Antibody Fv mutations at an interface with chorismate mutase

The target is chorismate mutase from Spirochaetota: MELPSTISAIRGAICVQDDVPEQIETAAATLYREILALNALQENEVAFLLITQTSDLKSRNPATGLRKAGYCALTPLFCMQELEIEGMLEKVIRMMVVVHHPMEKTVPVFMHGAEMLRPEFAHPSL

The starting Fv, numbered sequentially along each chain, is: VH: QITLKESGPTLVKPTQTLTLTCTFSGFSDDTTLAKDSWIRQPPGKALEWLALIFPNNRKSNNPSLKSRLTVTKDTSKNQVVLTMTNMDPVDTATYYCAREDFSKGKYYWGQGTLVTVSS VL: DIQMTQSPSSLSTSVGDRVTITCRASQGIFFGVAWYQQKPGKAPKLLIYETTFRASGVASRFSGSGSGTDFTFTISSLQPEDVATYFCQQNHKYSYTFGQGTKLEIK

The two are predicted to dock like this:
């Protein structure tokens, strides 16, 4: 028996070239725009957003990029700094977009060198 | 590597409807994030974007041409089709199709097809 | 619609020189620009996307920068094969517009 779903969650990640405020802002906004477009979502369908970035990105809160791009005026969001773990991909912004309705299919979005974080690569059948 | 090729008439008369087909061939990477476009270039002039179609069939058309454009995608034939109504001599241009996947820094263009609109 | 204005419209310079081309948007664009190289009779080739990223296989002498309304494309050391017309392009809200082009020649 499959449990009914009342929400959907969509993952994404984007690498940033340098720890520079404008690059963090643009990367965060670009990732969110692509997640919305490729999943055919409007902002009012997003219940909330979780954003993380790796510890080597310090110059800007990625939420500032979303605000400057005109996103998330009413959408709750929360930002976190990731733990510093040896061997983790560097200069990454990660997102979890939570949608307040079920979706038959979701499209995760991994960009600019974050493609190795896609579910099919990160989870071998072992 | 994929190859894109535009096909359709090279000469149309004013008021006629133009239909161009972009056919994709060859091996390709995962296309879940790739978008397909039609772009034109009048001789000696700047590029003009016409239309964009997403993998989920969402579309975005150039607003100045919106009433004249239809773009469709046929995944079973690996084709993207542009229809443009009420052709005028000012629409004479080389028409390109393109597939973009900025997430991987990849962007593929067809070689283009010159469409002349004249009596 | 967002108009993109390139400067200069043409440029003639020497092999090894630094080349700078600018593109100005009629309103702020947050999502950046792409830069294309086009040789006569050929389709455009993407060089730079999202303002600063080099496309796959593009030489490191090509770079981009900028934000807001002002964007810059740079060739750090001009090579003979770089003779072409260069275009900027914006994709704000997936409504693309191109600059009018800059023709680059070698003296």
């Amino acid at each position: 028996m499959e449990l009914p779903s009342t929400i959907s969650a969509i993952r994404g990640a984007i690498c940033v070239q340098d720890d520079v405020p404008e690059q963090i802002e643009t990367a965060a906004a670009t990732l969110y725009r692509e997640i919305l477009a490729l999943n055919a979502l409007q902002e009012n369908e997003v219940a909330f957003l979780l954003i993380t970035q790796t510890s080597d990105l310090k110059s800007r809160n990625p939420a500032t990029g979303l605000r400057k791009a005109g996103y998330c005026a009413l959408t709750p969001l929360f930002c976190m700094q990731e733990l510093e773990i040896e061997g983790m991909l560097e200069k990454v912004i990660r997102m979890m977009v939570v949608v307040h309705h079920p979706m038959e299919k979701t499209v995760p979005v991994f960009m600019h060198g974050a493609e190795m974080l896609r579910p099919e690569f990160a989870h071998p059948s072992l | 590597q994929i190859t894109l090729k535009e096909s359709g008439p090279t000469l149309v008369k004013p008021t006629q409807t133009l239909t161009l087909t972009c056919t994709f061939s060859g091996f390709s990477d995962d296309t879940t994030l790739a978008k397909d476009s039609w772009i034109r270039q009048p001789p000696g002039k700047a590029l003009e974007w016409l239309a964009l179609i997403f993998p989920n069939n969402r579309k975005s058309n150039n607003p100045s041409l919106k009433s004249r454009l239809t773009v469709t995608k046929d995944t079973s034939k690996n084709q993207v089709v542009l229809t443009m109504t009420n052709m005028d001599p000012v629409d004479t241009a080389t028409y390109y199709c393109a597939r973009e996947d900025f997430s991987k820094g990849k962007y593929y263009w067809g070689q283009g097809t010159l469409v002349t609109v004249s009596s | 619609d967002i108009q993109m204005t390139q400067s200069p419209s043409s440029l003639s310079t020497s092999v090894g020189d630094r080349v700078t081309i600018t593109c100005r948007a009629s309103q702020g664009i947050f999502f950046g620009v792409a830069w294309y190289q086009q040789k006569p009779g050929k389709a455009p080739k993407l060089l730079i996307y999202e303002t600063t990223f080099r496309a796959s296989g593009v030489a490191s002498r090509f770079s981009g920068s900028g934000s807001g309304t002002d964007f810059t494309f740079t060739i750090s050391s001009l090579q003979p094969e770089d003779v072409a017309t260069y275009f900027c392009q914006q994709n704000h809200k997936y409504s693309y517009t191109f600059g009018q082009g800059t023709k680059l020649e070698i003296k």

All structures, gains, losses and unchanged outcomes described here are computed predictions, not measurements.

Trial 1, light-chain T52P/F53E, comes out far behind the starting design, its parent, in the prediction. In the parent, light-chain T52 hydrogen-bonds to target Q17 and light-chain F53 rests against target H112. The mutations remove a hydroxyl and replace an aromatic ring with a charge, but the variant cannot be placed reliably, so its contacts are unknown.

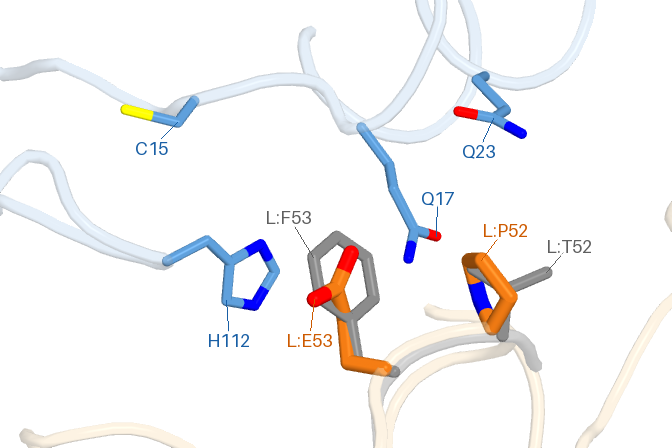
Light-chain T52P/F53E laid onto the parent's pose, with old side chains gray, new ones orange and target C15, Q17, Q23 and H112 blue. Each close-up shows one of several predicted models, with close polar atoms joined by dashes; a bond that most other predictions lack is treated as absent in the text.

In trial 2, heavy-chain N56D/F102V is predicted to be helpful. Heavy-chain F102 only grazes target H112, whereas the valine packs against target E34 and M111, suggesting that a compact side chain fits better. Heavy-chain D56 gives up the asparagine's hydrogen bonds to the backbone of target A37 and L38, while heavy-chain R58 takes over the bond to A37. Both mutations pass into the new parent.

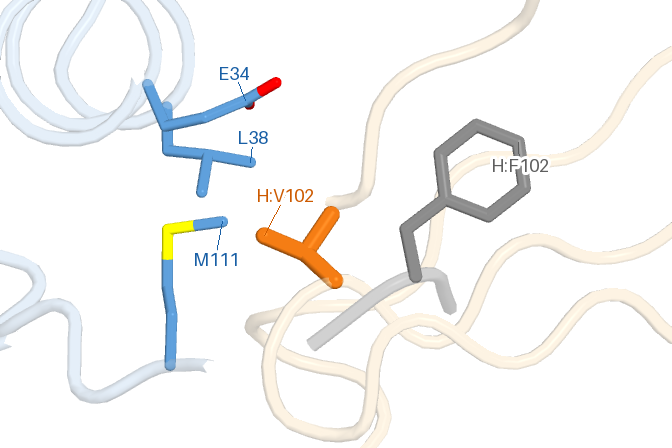
Heavy-chain F102V with target E34, L38 and M111.

Trial 3 pairs heavy-chain F54I with light-chain Y49G and gives a predicted loss. The isoleucine hardly reaches target A37, on which the phenylalanine rests, and the glycine has no side chain to replace the tyrosine against target H112. Losing either aromatic contact could account for the result. The parent is retained.

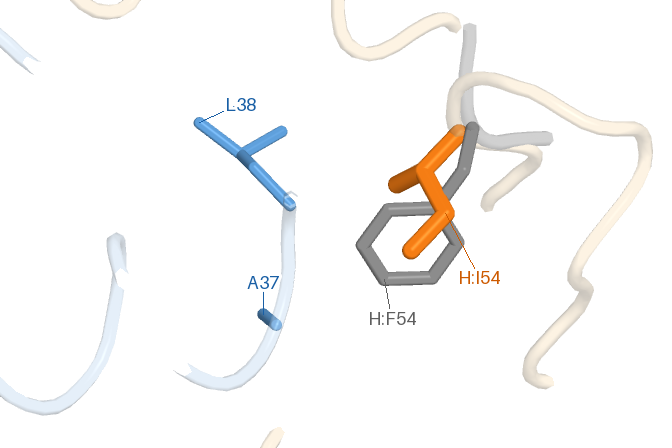
Heavy-chain F54I with target A37 and L38.

Heavy-chain R58Y and light-chain N91Q together produce a large predicted loss in trial 4. The parent's arginine hydrogen-bonds to the backbone of target A37 and lies against A40, while the backbone of light-chain N91 bonds to target R33. The variant has no dependable modelled pose to explain the loss and is dropped.

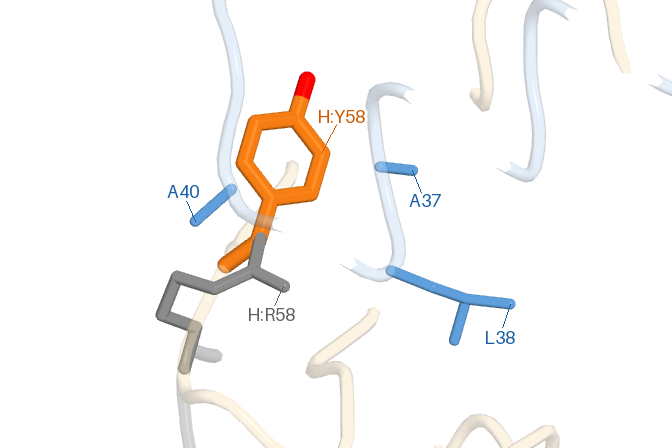
Heavy-chain R58Y with target A37, L38 and A40.

Trial 5, light-chain R54L/H92F, is predicted to be harmless. Light-chain position 54 makes no lasting target contact with either side chain, and position 92 loses only a glancing contact with target R33. Both appear peripheral in this pose, and neither mutation is kept.

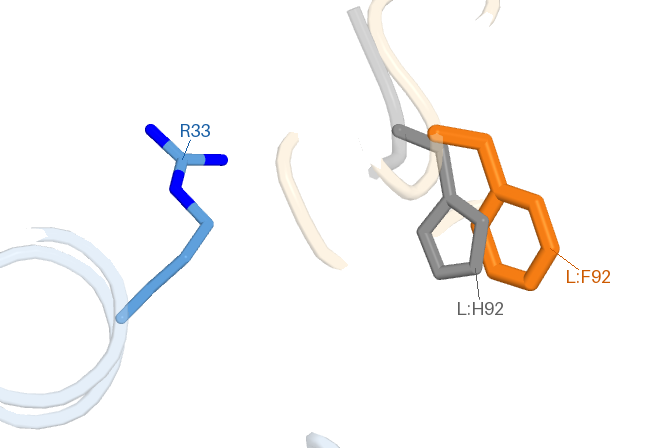
Light-chain H92F with target R33.

With heavy-chain L33Y and light-chain F53W, trial 6 comes out ahead in the prediction. Where the leucine merely brushes the surface, the tyrosine packs against target L38, V107, P108 and R118 and hydrogen-bonds to the P108 backbone. The tryptophan covers target C15, V16, Q17 and H112, compared with Q17 and Q23 for the parent's phenylalanine. Heavy-chain T32 also gains contacts with target K105 and V107. The larger rings plausibly fill the interface well enough to offset a lost salt bridge between heavy-chain D30 and target R118. This variant becomes the parent.

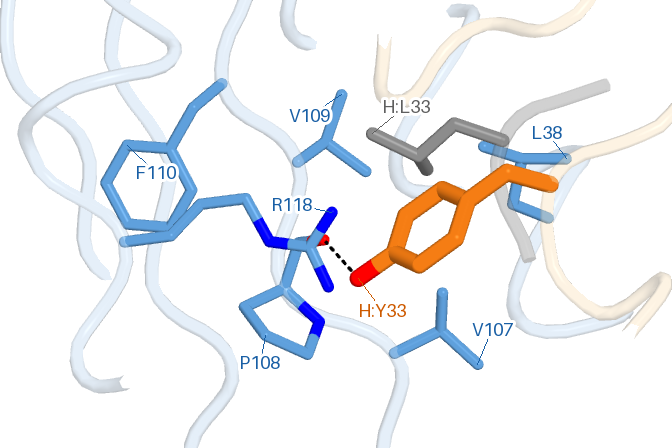
Heavy-chain L33Y with target L38, V107, P108, V109, F110 and R118.

Trial 7 introduces heavy-chain Y33F/K35Q/D56E, and the predicted loss is large. The phenylalanine keeps much of the tyrosine's packing but loses target L38 and, lacking a hydroxyl, the bond to the P108 backbone. The glutamine reduces a salt bridge with target E34 to a hydrogen bond, while heavy-chain position 56 remains marginal. The two altered polar interactions are likely causes, though neither is tested alone. The parent stands.

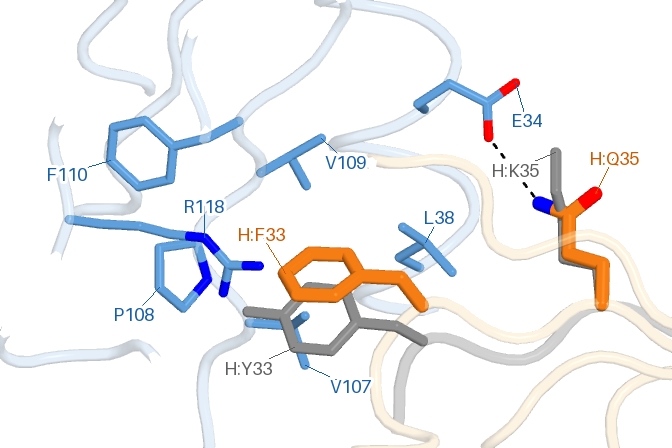
Heavy-chain Y33F/K35Q with target E34, L38, V107, P108 and R118.

Heavy-chain R58F/S103E with light-chain T52L, trial 8, is predicted to be harmful. The glutamate gains a salt bridge with target R118 and a hydrogen bond to the F110 backbone. Against this, the phenylalanine cannot make the arginine's bond to the target A37 backbone, the leucine loses the side-chain bond to target Q17, and heavy-chain T32 loses its bond to target K105. These losses may outweigh the new contacts. Nothing is carried forward.

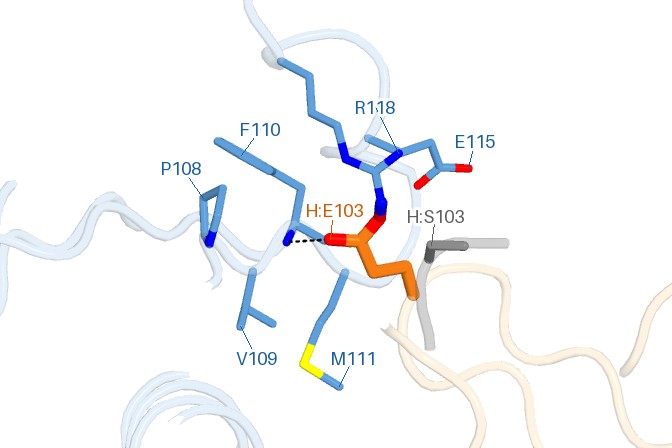
Heavy-chain S103E with target F110, M111, E115 and R118.

Trial 9 combines heavy-chain E100Y with light-chain N91Y and falls behind the parent in the prediction. Heavy-chain position 100 has no stable target contact before or after. Light-chain Y91 only skims target R33, losing the backbone hydrogen bond made by N91. Poor accommodation of the bulky rings is possible, but the contacts do not establish it, and both mutations are discarded.

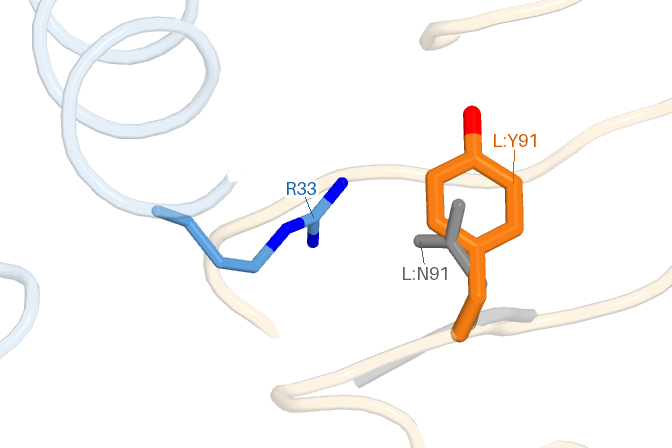
Light-chain N91Y with target R33.

In trial 10, heavy-chain S103Y and light-chain T52H bring a predicted loss. The tyrosine reaches beyond the serine to lie against target R118 and hydrogen-bond to E120. The histidine keeps a side-chain bond to target Q17 but loses the backbone one. Heavy-chain T32 and Y33 also lose contact with target K105 and L38, respectively, so the added bulk may unsettle the rest of the interface. The parent is unchanged.

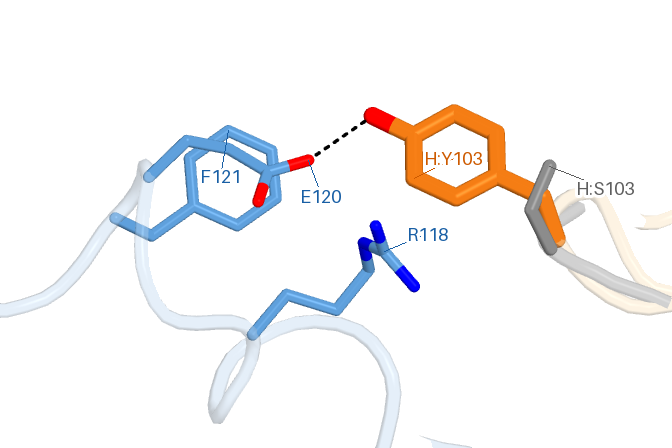
Heavy-chain S103Y with target R118, E120 and F121.

Heavy-chain K35D with light-chain F31N puts trial 11 far behind in the prediction. Charge reversal removes the salt bridge with target E34, which an aspartate would be expected to repel. The asparagine still touches target R33 and gains a backbone hydrogen bond to T30, but loses the ring's packing against A29 and T30. Either change could be costly, and neither is kept.

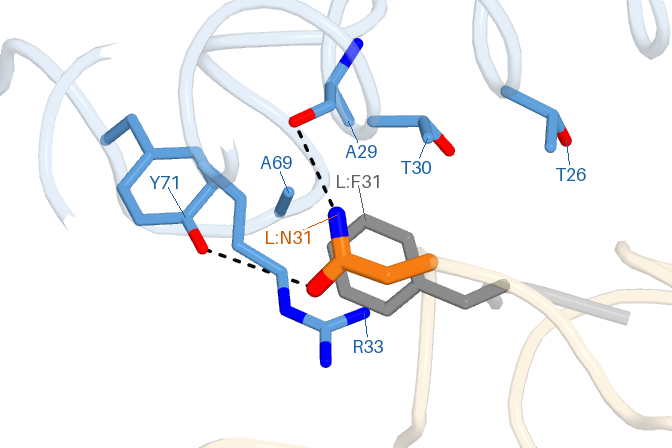
Light-chain F31N with target T26, A29, T30, R33, A69 and Y71.

Trial 12, heavy-chain R58F with light-chain F30Q/E50T, comes out about level in the prediction. The glutamine retains only target K68 and A69 from a broad patch that also includes E25, T26, A29 and G65. The threonine preserves the glutamate's hydrogen bond and packing with target H112. Heavy-chain F58 again trades the bond to target A37 for packing, suggesting that neither this bond nor the light-chain F30 ring is essential. The parent remains in place.

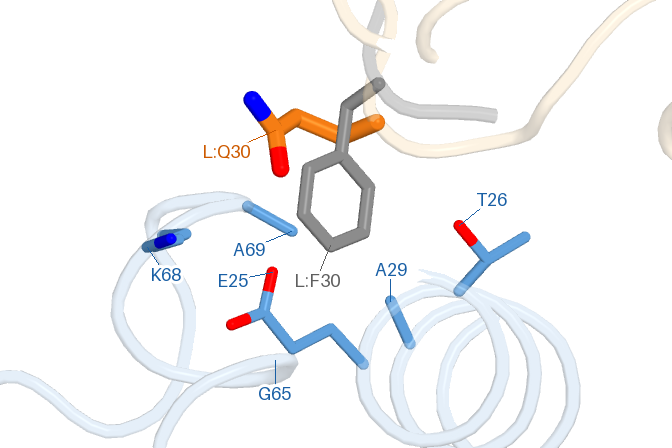
Light-chain F30Q with target E25, T26, A29, G65, K68 and A69.

Heavy-chain T32Y/F54L/S103D is predicted to be very harmful in trial 13. The tyrosine stays against target V107 but loses the threonine's bond to K105, and the leucine contacts target L38 instead of A37. The aspartate sits near target E115, where repulsion between the acids may add to the cost. Hydrogen bonds from heavy-chain R58 to target A37 and light-chain E50 to target H112 also disappear. The variant is set aside.

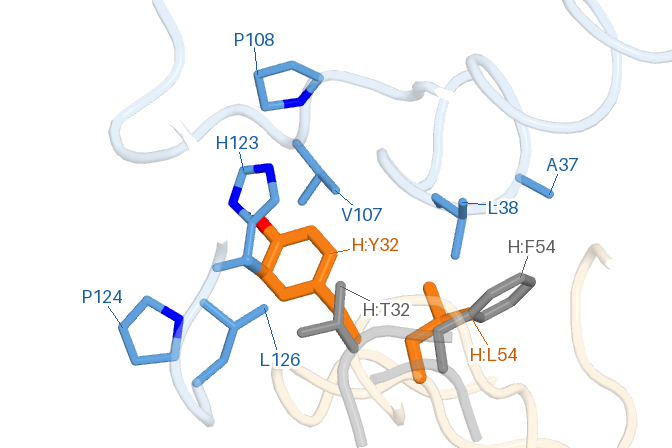
Heavy-chain T32Y/F54L, with the parent laid onto the new pose, beside target A37, L38, V107 and P108.

Trial 14 joins heavy-chain T32P to light-chain F30G/T52S for a predicted gain. Each mutated position loses contacts: the proline leaves target K105 and V107, the glycine only grazes target K68 and A69, and the serine releases target Q17. The pose shifts, however. Heavy-chain Y33 adds packing against target V109 and a bond to the F110 backbone, and light-chain F31 occupies much of the patch vacated by F30. The benefit probably comes from this reseating, which cannot be assigned to one mutation. All three are kept.

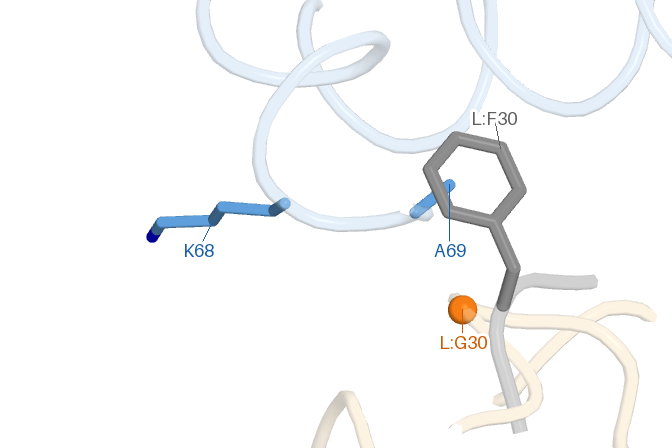
Light-chain F30G, with the parent laid onto the new pose, beside target K68 and A69.

The trial 14 design is the best overall and comes out far ahead of the start in the prediction, with a confidently modelled interface. It carries heavy-chain T32P/L33Y/N56D/F102V and light-chain F30G/T52S/F53W.

Its sequence is: VH: QITLKESGPTLVKPTQTLTLTCTFSGFSDDTPYAKDSWIRQPPGKALEWLALIFPDNRKSNNPSLKSRLTVTKDTSKNQVVLTMTNMDPVDTATYYCAREDVSKGKYYWGQGTLVTVSS VL: DIQMTQSPSSLSTSVGDRVTITCRASQGIGFGVAWYQQKPGKAPKLLIYETSWRASGVASRFSGSGSGTDFTFTISSLQPEDVATYFCQQNHKYSYTFGQGTKLEIK

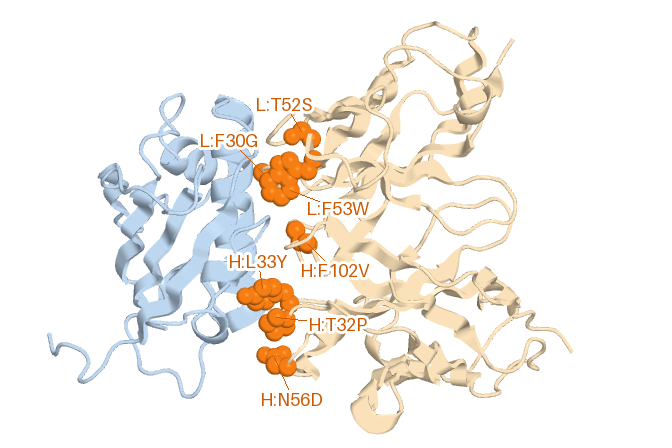
The final complex, with the target pale blue, the binder pale orange and side chains that differ from the start as orange spheres.

Because every trial changes several residues, preferences at single positions are inferences. On the heavy chain, the predictions favor a tyrosine at 33, whose ring lies against target L38 and V107 to V109 and whose hydroxyl can bond to exposed backbone, and a positive charge at 35 opposite target E34. They also favor an aromatic ring at heavy-chain 54 against target A37, and compact residues at heavy-chain 102 and 103 beside target M111 and H112.

On the light chain, the predictions favor aromatic side chains at 31 against the target helices around A29 and K68, at 49 and 53 around target H112, and at 94 beside target R33, E34 and A37. Light-chain E50 and N91 supply acidic and polar partners for target R33. Light-chain positions 30 and 52 can be small, even at the expense of their own contacts.

The changes to avoid are those that accompany predicted losses: removing the heavy-chain K35 charge or Y33 hydroxyl, stripping the rings from heavy-chain 54 or light-chain 31, 49 or 53, placing an acid or a large ring at heavy-chain 103, enlarging light-chain 91, and putting proline or a bulkier residue at light-chain 52.